Editing a nanobody against a Siphonobacter helicase

A lone tryptophan sits in a loop at this site on a Siphonobacter helicase, among tyrosines, arginines and aspartates. The binder facing it is a 118-residue nanobody. Every structure and outcome described here comes from computation, not from experiment.

The target, possibly one domain of the helicase: MVIKEITYGGLSREHLFDRLKGYPIFLNEFAEMLLFSPHFCPSPQQQSLSVAEITVGGLGLQQGGTLEEIRKQARLLGLVECPLEAAFYSRFYFTDQEEVSKKVVNQNPPGALVIYSKPLLADRNFPRGLYLRKIKGDLWLRGYRCSDDYVWSPLDAFLFQVNASSRTLE

The starting nanobody: EVKLVESGGGLVQPGGSLRLSCAASGFTFSNFDMGWYRQTPGKQRDLVADINFNGKTYYGDSVKGRFTISRDNTKNTVYLQMNSLKPEDTAVYYCAARPQFEDGEKYWGQGTQVTVSS

Modelled complex:
């Protein structure tokens, strides 16, 4: 499990959007809906957090699991949901992502890194969160929706925040 | 190519019933969530009913108890049984196909008109 530090916050949604575009980082429609939702409240100040990448199988879910099952297993390892704001910034910290060109339908693309965050809205028609993907050499930050009963593959990779209180356990 | 074709719309009196059908092709139907939406001129499409691939159903508040969504995976067809119809149910009804995991827009049919009028 690789732990990385990221810094997020301090930019308005408009400035964050401009910074992403200038890199360039490409957003799909769902990512734009999350960024420009009135329920998304950018922080006025910079913050740092520790994040960890782990597969669903690495969480102990060898047959896969739903988002709720994934959340429960992650908490046993001291891993918690990322702030959604931090998910937008995380794209800048994972630029060496490998491109997996396997075509898939009705499932999380192979090679994607899914940022585990709380939903902005309980509305099942609204984007659930963000994932990172490389497509045709381009860096993408993509929003997605999924049903509550979708079973994620053991090979699917998630990014979590490392819970600060778990760092003090001895 | 995803293709959705609605049928069963028409003119009906208040208190009447209609059954809408949506024939689907070009994808593995049993793996998709399906839904019905409706639209009046100048307004956005509103959710009427959803049915997930496991058969779990969800309804808009204005249609609960009057409308029933169902699916037949052997015929690649989703249905909307509409009972106790009211003039406010007048709209174009659209079938939608929704992947369980999606990062794009829903797939839509061309729509079928339902008119509830005396």
């Amino acid at each position: 499990m690789v732990i990385k530090e990221i810094t997020y916050g301090g930019l308005s949604r408009e400035h964050l959007f401009d910074r992403l575009k200038g890199y360039p980082i490409f957003l799909n429609e769902f990512a734009e809906m999350l960024l420009f939702s009135p329920h998304f409240c950018p922080s006025p100040q910079q913050q740092s957090l520790s994040v960890a990448e782990i597969t669903v199988g690495g969480l102990g879910l060898q047959q896969g699991g739903t988002l709720e099952e994934i959340r429960k297993q992650a908490r046993l390892l001291g891993l918690v949901e990322c702030p959604l704001e931090a998910a937008f910034y995380s794209r800048f910290y994972f630029t060496d992502q490998e491109e997996v060109s396997k075509k898939v339908v009705n499932q999380n693309p192979p090679g994607a890194l899914v940022i585990y965050s709380k939903p902005l809205l309980a509305d099942r028609n609204f984007p659930r969160g963000l994932y990172l993907r490389k497509i045709k050499g381009d860096l993408w930050l993509r929003g997605y929706r999924c049903s509550d009963d979708y079973v994620w593959s053991p090979l699917d990779a998630f990014l979590f925040q490392v819970n600060a209180s778990s760092r003090t356990l001895e | 190519e995803v293709k959705l074709v609605e049928s069963g719309g028409g003119l009906v009196q208040p208190g009447g019933s209609l059954r809408l059908s949506c024939a689907a092709s070009g994808f593995t139907f049993s793996n998709f969530d399906m839904g019905w939406y409706r639209q009046t001129p100048g307004k956005q499409r509103d959710l009427v009913a959803d049915i997930n691939f496991n058969g779990k159903t969800y309804y808009g508040d204005s249609v609960k108890g009057r409308f029933t969504i169902s699916r037949d995976n052997t015929k690649n067809t989703v249905y909307l049984q509409m009972n106790s119809l009211k003039p406010e149910d007048t709209a174009v009804y659209y079938c939608a196909a929704r992947p369980q995991f999606e990062d794009g827009e829903k797939y839509w049919g061309q729509g079928t008109q339902v008119t509830v009028s005396s």

Numbering runs sequentially along each chain, not by an antibody scheme. Of the binder's three loops, CDR1 initially meets target Asn106, CDR2 meets target Arg124 and Asp149, and CDR3 reaches the aromatic residues around that tryptophan, Trp152.

Trial 1, Phe101Ser in CDR3, makes the predicted interaction far weaker than that of the starting design. The phenylalanine nestles against target Tyr131, Tyr144, Tyr150, Trp152 and the loop from Gln107 to Pro109. With serine, the binder cannot be placed reliably, probably because a small polar group cannot fill this aromatic pocket. Phe101 stays.

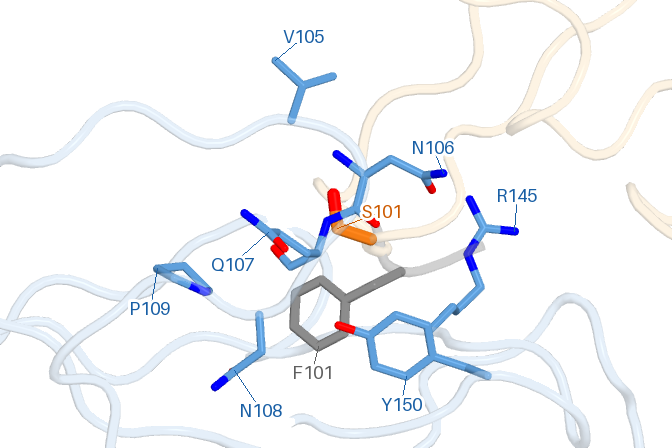
Phe101Ser laid onto the earlier pose, with the old side chain gray, the new one orange, and target residues including Gln107, Pro109 and Tyr150 blue. Throughout, dashed lines are the polar contacts of just the one model drawn; the text follows the consensus of the predictions, so the two can differ.

In trial 2, the binder bearing Asn31Arg in CDR1 is predicted to outperform the running best. The backbone hydrogen bond to target Asn106 survives, and the longer side chain now lies against target Gln107. The pose also shifts, bringing binder Gln100 against target Arg145, so the benefit may not be purely local. Arg31 is carried forward.

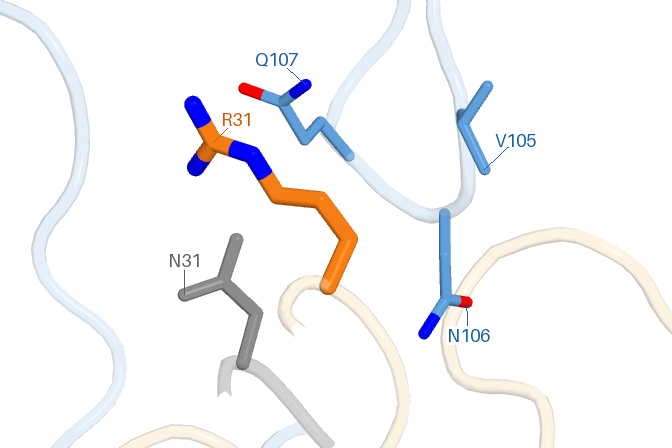
Asn31Arg beside target Val105, Asn106 and Gln107.

Should trial 3's Asn54Tyr in CDR2 be adopted, the target is expected to be held more weakly. Asparagine hydrogen-bonds to the backbone of target Asp149, whereas tyrosine only grazes that residue. The pose moves, and binder Arg31 loses its hold on target Asn106 and Gln107. Contacts gained elsewhere apparently do not compensate, and the edit is dropped.

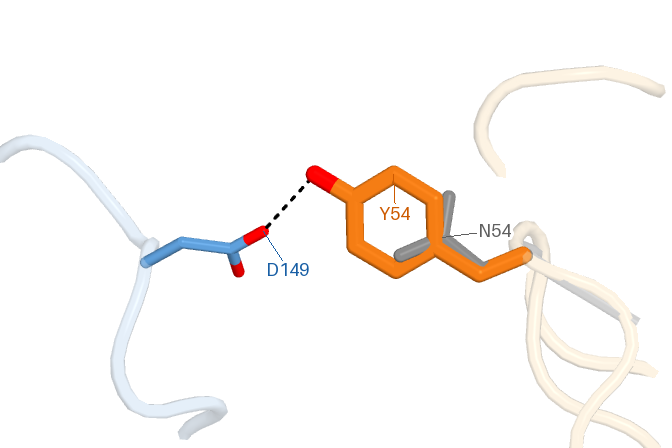
Asn54Tyr near target Asp149, with the old binder laid onto the new pose.

Trial 4's Arg98Gln variant, in CDR3, is modelled to be about as good a binder as the running best. Arginine hydrogen-bonds to target Asn125 but sits near the like charges of target Arg124 and Arg145. Glutamine rests against Arg145 and makes a backbone hydrogen bond to it. Relief from repulsion may offset the lost bond to Asn125. Arg98 stays.

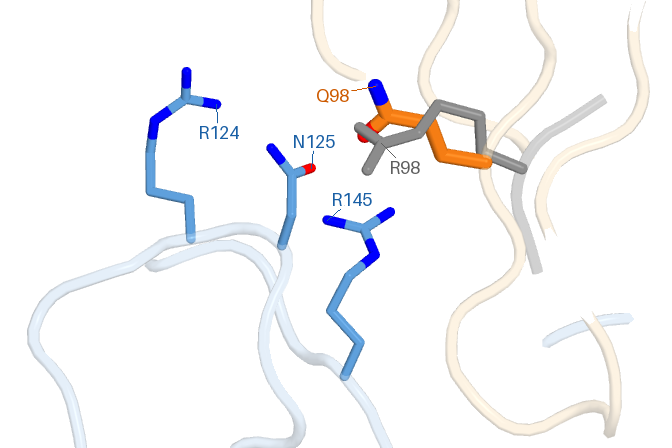
Arg98Gln among target Arg124, Asn125 and Arg145.

Relative to the running best, trial 5's Gln100Leu in CDR3 strengthens the computed interaction. Backbone hydrogen bonds to target Asn106 and Arg145 persist, and leucine adds packing against Asn106, as do binder Phe101 and Glu102. Since the backbone does the hydrogen bonding here, a nonpolar side chain can plausibly improve the fit at little cost. Leu100 is kept.

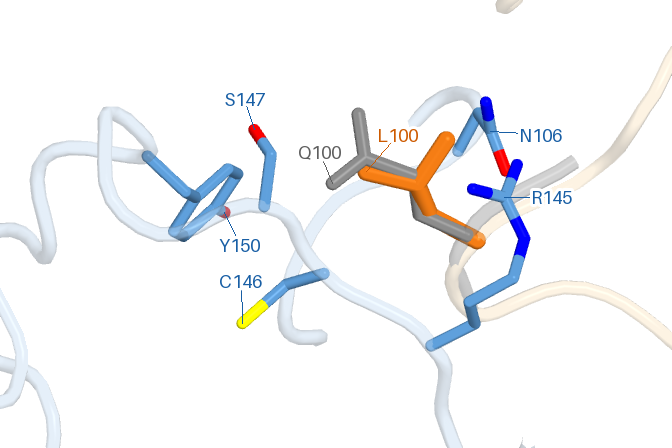
Gln100Leu with target Asn106, Arg145 and Tyr150.

In trial 6, the binder bearing Glu105Leu in CDR3 is predicted to underperform the running best by a wide margin. Neither side chain makes a lasting contact with the target, so local contacts do not explain the drop. Elsewhere, target Arg145 loses a salt bridge with binder Asp33 and a backbone hydrogen bond with binder Arg98, which suggests an indirect effect. The edit is set aside.

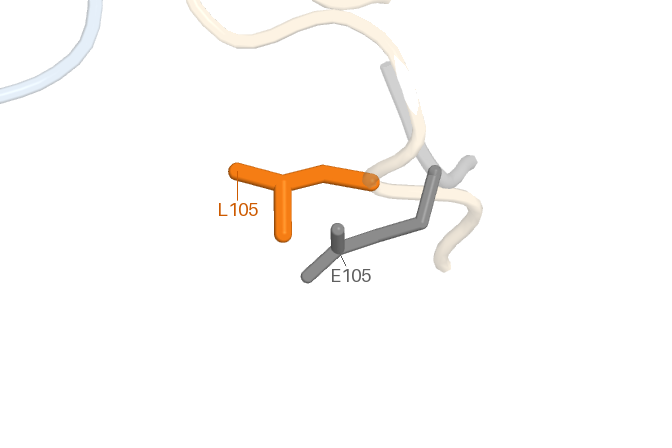
Glu105Leu, with the old binder laid onto the new pose and no target residue near enough to draw.

With trial 7's Phe32Tyr/Tyr58Lys/Gly104Asp, one edit in each loop, the target is expected to be held more weakly. Binder residue 32 still leans on target Asn106. Residue 58 trades packing against target Arg124 for a salt bridge with target Asp123, and residue 104 goes from brushing target Glu29 to having no regular partner. No single edit can be blamed, and none is kept.

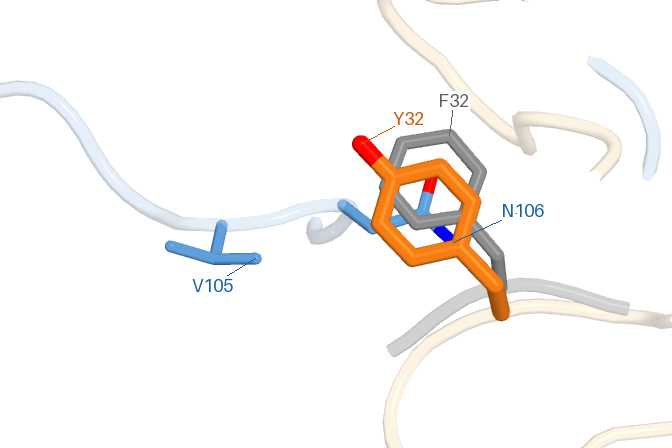
Phe32Tyr beside target Val105 and Asn106.

Trial 8's Asn54Arg variant is predicted to bind about as well as the running best. A hydrogen bond to target Asp149 gives way to packing against the same residue, seemingly an even exchange. Notice that placing opposite charges close together does not guarantee a salt bridge. The running best is unchanged.

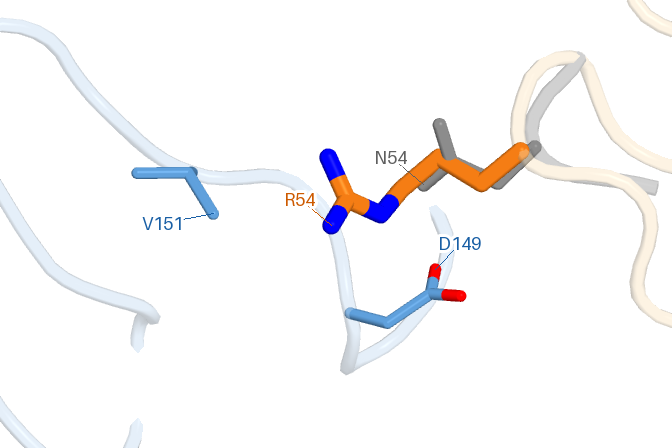
Asn54Arg near target Asp149 and Val151.

Trial 9, Asn54Arg/Arg98Met/Glu105Leu, makes the modelled interaction stronger than that of the running best. Binder Arg54 now engages target Asp149 through packing, a salt bridge and a hydrogen bond to its backbone. Binder Met98 gives up the bond to target Asn125 but keeps the backbone bond to target Arg145, and it removes a positive charge from between target arginines. Binder Leu105 settles against target Glu29, Phe30 and Met33, a partly nonpolar helical surface that suits leucine.

All three edits are carried forward. Alone, Asn54Arg is neutral and Glu105Leu is very harmful, so the credit belongs to the combination. Perhaps methionine lets CDR3 sit where the leucine can reach the helix, but Arg98Met is not tested by itself.

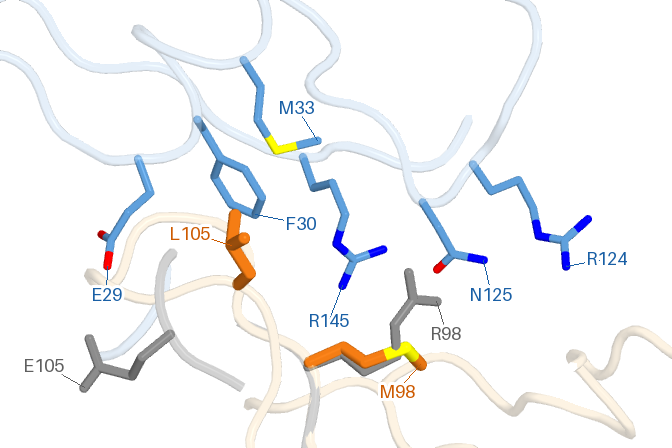
Arg98Met and Glu105Leu with target Glu29, Phe30, Met33, Arg124, Asn125 and Arg145.

In trial 10, the binder bearing Phe32Pro/Arg54Asn/Met98Asp falls far below the running best in predicted binding. The replaced residues contact target Asn106, Asp149 and Arg145 respectively, and the variant has no trustworthy pose from which to read new contacts. Proline may distort CDR1, but its effect cannot be separated from the others. All three edits are discarded.

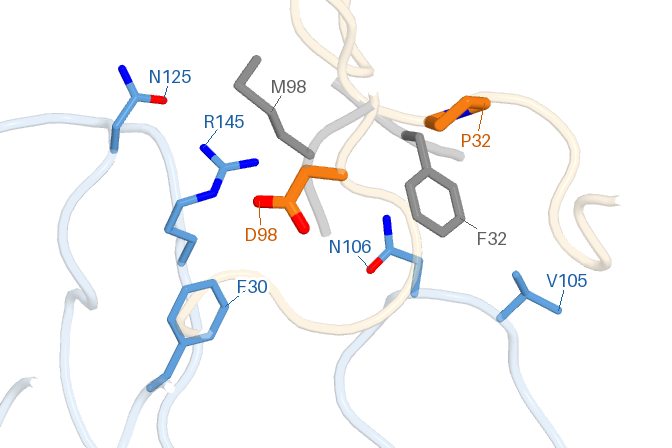
Met98Asp and Phe32Pro laid onto the earlier pose, near target Asn106, Asn125 and Arg145.

Should trial 11's Asn52Thr in CDR2 be adopted, the target is expected to be held more tightly. Threonine preserves the hydrogen bond to target Asp149 and adds packing, which its compact, branched shape may favor. Binder Arg54 loses its salt bridge but gains contact with target Val151, while binder Lys56 and Asp33 close in on target Asp149 and Arg145 respectively. Thr52 joins the running best.

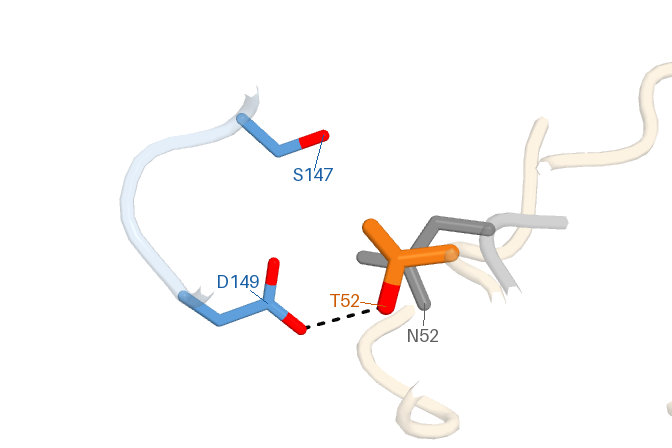
Asn52Thr beside target Ser147 and Asp149.

Trial 12's Lys106Asp variant, in CDR3, is computed to be about as good a binder as the running best. Lysine hardly reaches target Asn125, while aspartate forms a salt bridge with target Arg145. That arginine, however, loses its contacts with binder Asp33 and Met98, so it seems merely to change partners. The binder keeps Lys106.

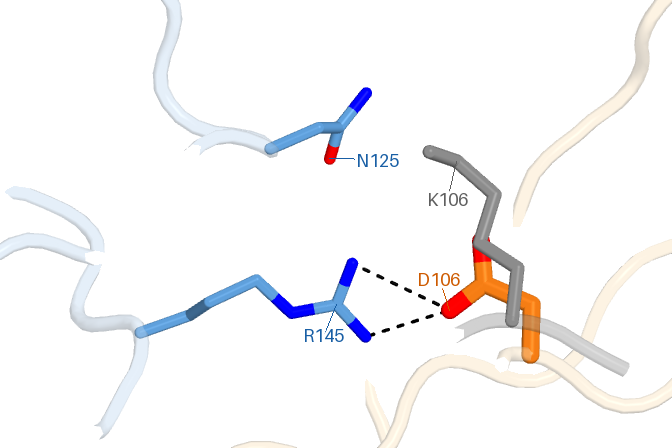
Lys106Asp with target Asn125 and Arg145.

Relative to the running best, trial 13's Arg54Gly weakens the predicted interaction. Arginine lies along target Asp149 and Val151 and hydrogen-bonds to the Asp149 backbone, whereas glycine leaves only a faint contact. As with tyrosine at this position, losing hold of Asp149 is the likely cost. Arg54 stays.

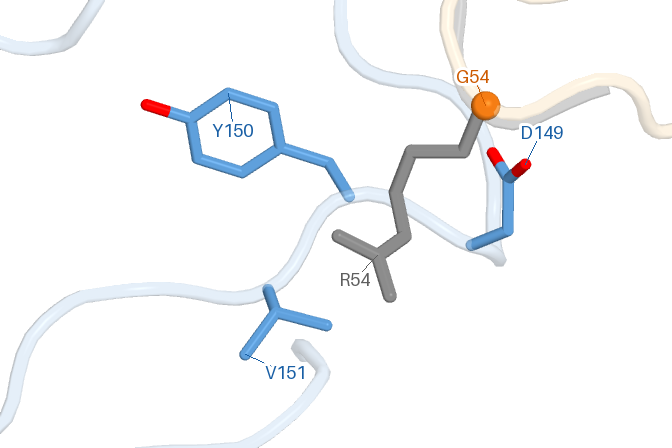
Arg54Gly near target Asp149, Tyr150 and Val151.

In trial 14, the binder bearing Glu102His in CDR3 is predicted to underperform the running best. Both residues bond to target Asn106 through their own backbone, but glutamate also presses against it and hydrogen-bonds to its backbone. The less flexible histidine apparently cannot reproduce that fit, and Glu102 stays.

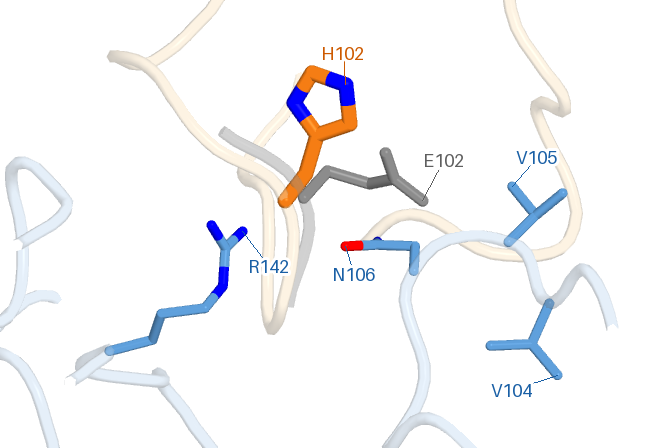
Glu102His with target Val104, Val105, Asn106 and Arg142.

With trial 15's Met98Phe/Pro99Gly/Glu102Asp, all in CDR3, the target is expected to be held far more weakly. Binder residues 98 and 99 lose their backbone bonds to target Arg145, and residue 102 and its neighbor Phe101 let go of target Asn106. A bulkier ring, a floppier backbone and a shorter acid could each unsettle the loop, but their shares are unknown. None is kept.

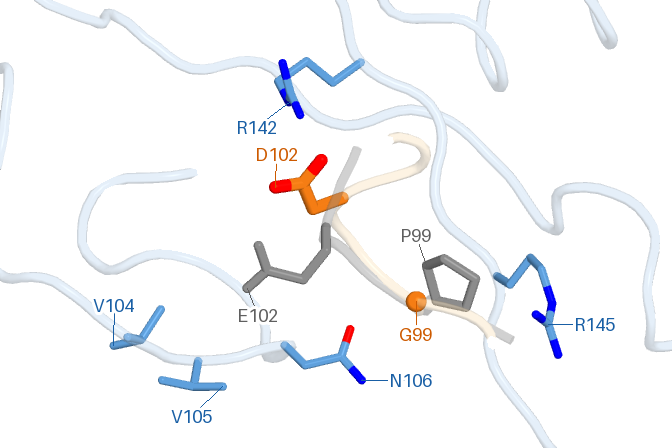
Glu102Asp and Pro99Gly near target Asn106, Arg142 and Arg145.

Trial 16's Tyr58Phe variant, in CDR2, is modelled to bind about as well as the running best. The ring still rests on target Arg124, and the hydrogen bond to target Asp148 disappears with the hydroxyl, which suggests that this bond contributes little. Tyr58 stays.

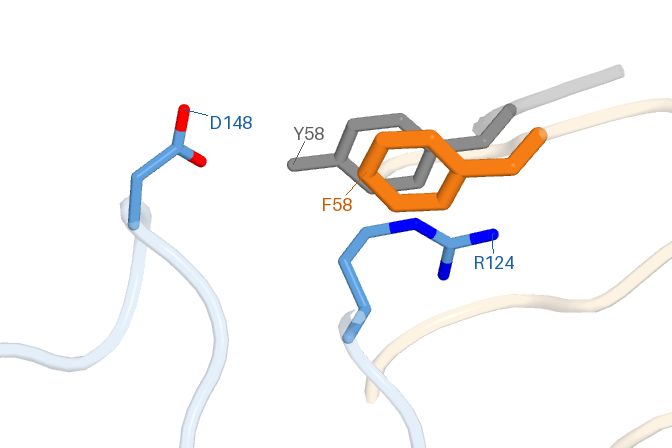
Tyr58Phe beside target Arg124 and Asp148.

The best design overall comes from trial 11 and carries Asn31Arg/Asn52Thr/Asn54Arg/Arg98Met/Gln100Leu/Glu105Leu. It is predicted to bind far better than the start, with a confidently modelled interface.

Its sequence: EVKLVESGGGLVQPGGSLRLSCAASGFTFSRFDMGWYRQTPGKQRDLVADITFRGKTYYGDSVKGRFTISRDNTKNTVYLQMNSLKPEDTAVYYCAAMPLFEDGLKYWGQGTQVTVSS

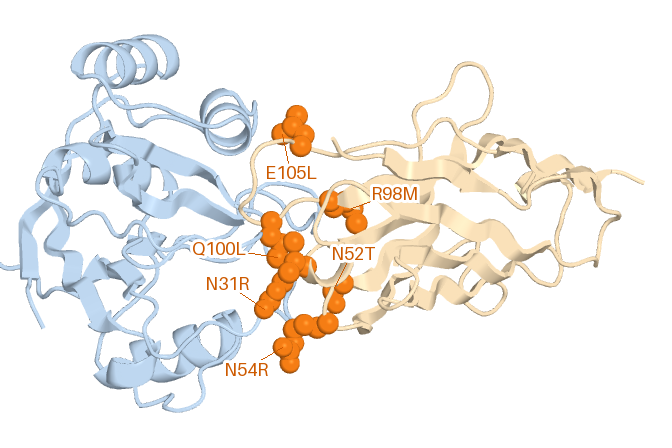
The whole final complex, with the target pale blue, the binder pale orange and the side chains that differ from the start as orange spheres.

Against this target, the predictions favor a binder anchored by CDR3. Phe101 fills the target's aromatic pocket, flanked by a nonpolar Leu100 and by Glu102 against target Asn106, while the backbone of binder residues 98 to 100 holds target Arg145. In CDR1, they favor the long Arg31 reaching target Gln107. In CDR2, they favor a compact hydrogen-bonding Thr52 and a residue at 54, asparagine or arginine, that stays engaged with target Asp149; either tyrosine or phenylalanine serves at 58. Leucine at binder position 105, facing the target helix, is favored only in the company of Met98 and Arg54.

The predictions argue against serine at binder position 101, tyrosine or glycine at 54, histidine at 102, and the combined edits that put proline at 32 or glycine at 99. They also give no reward to a new salt bridge that takes target Arg145 away from its existing partners.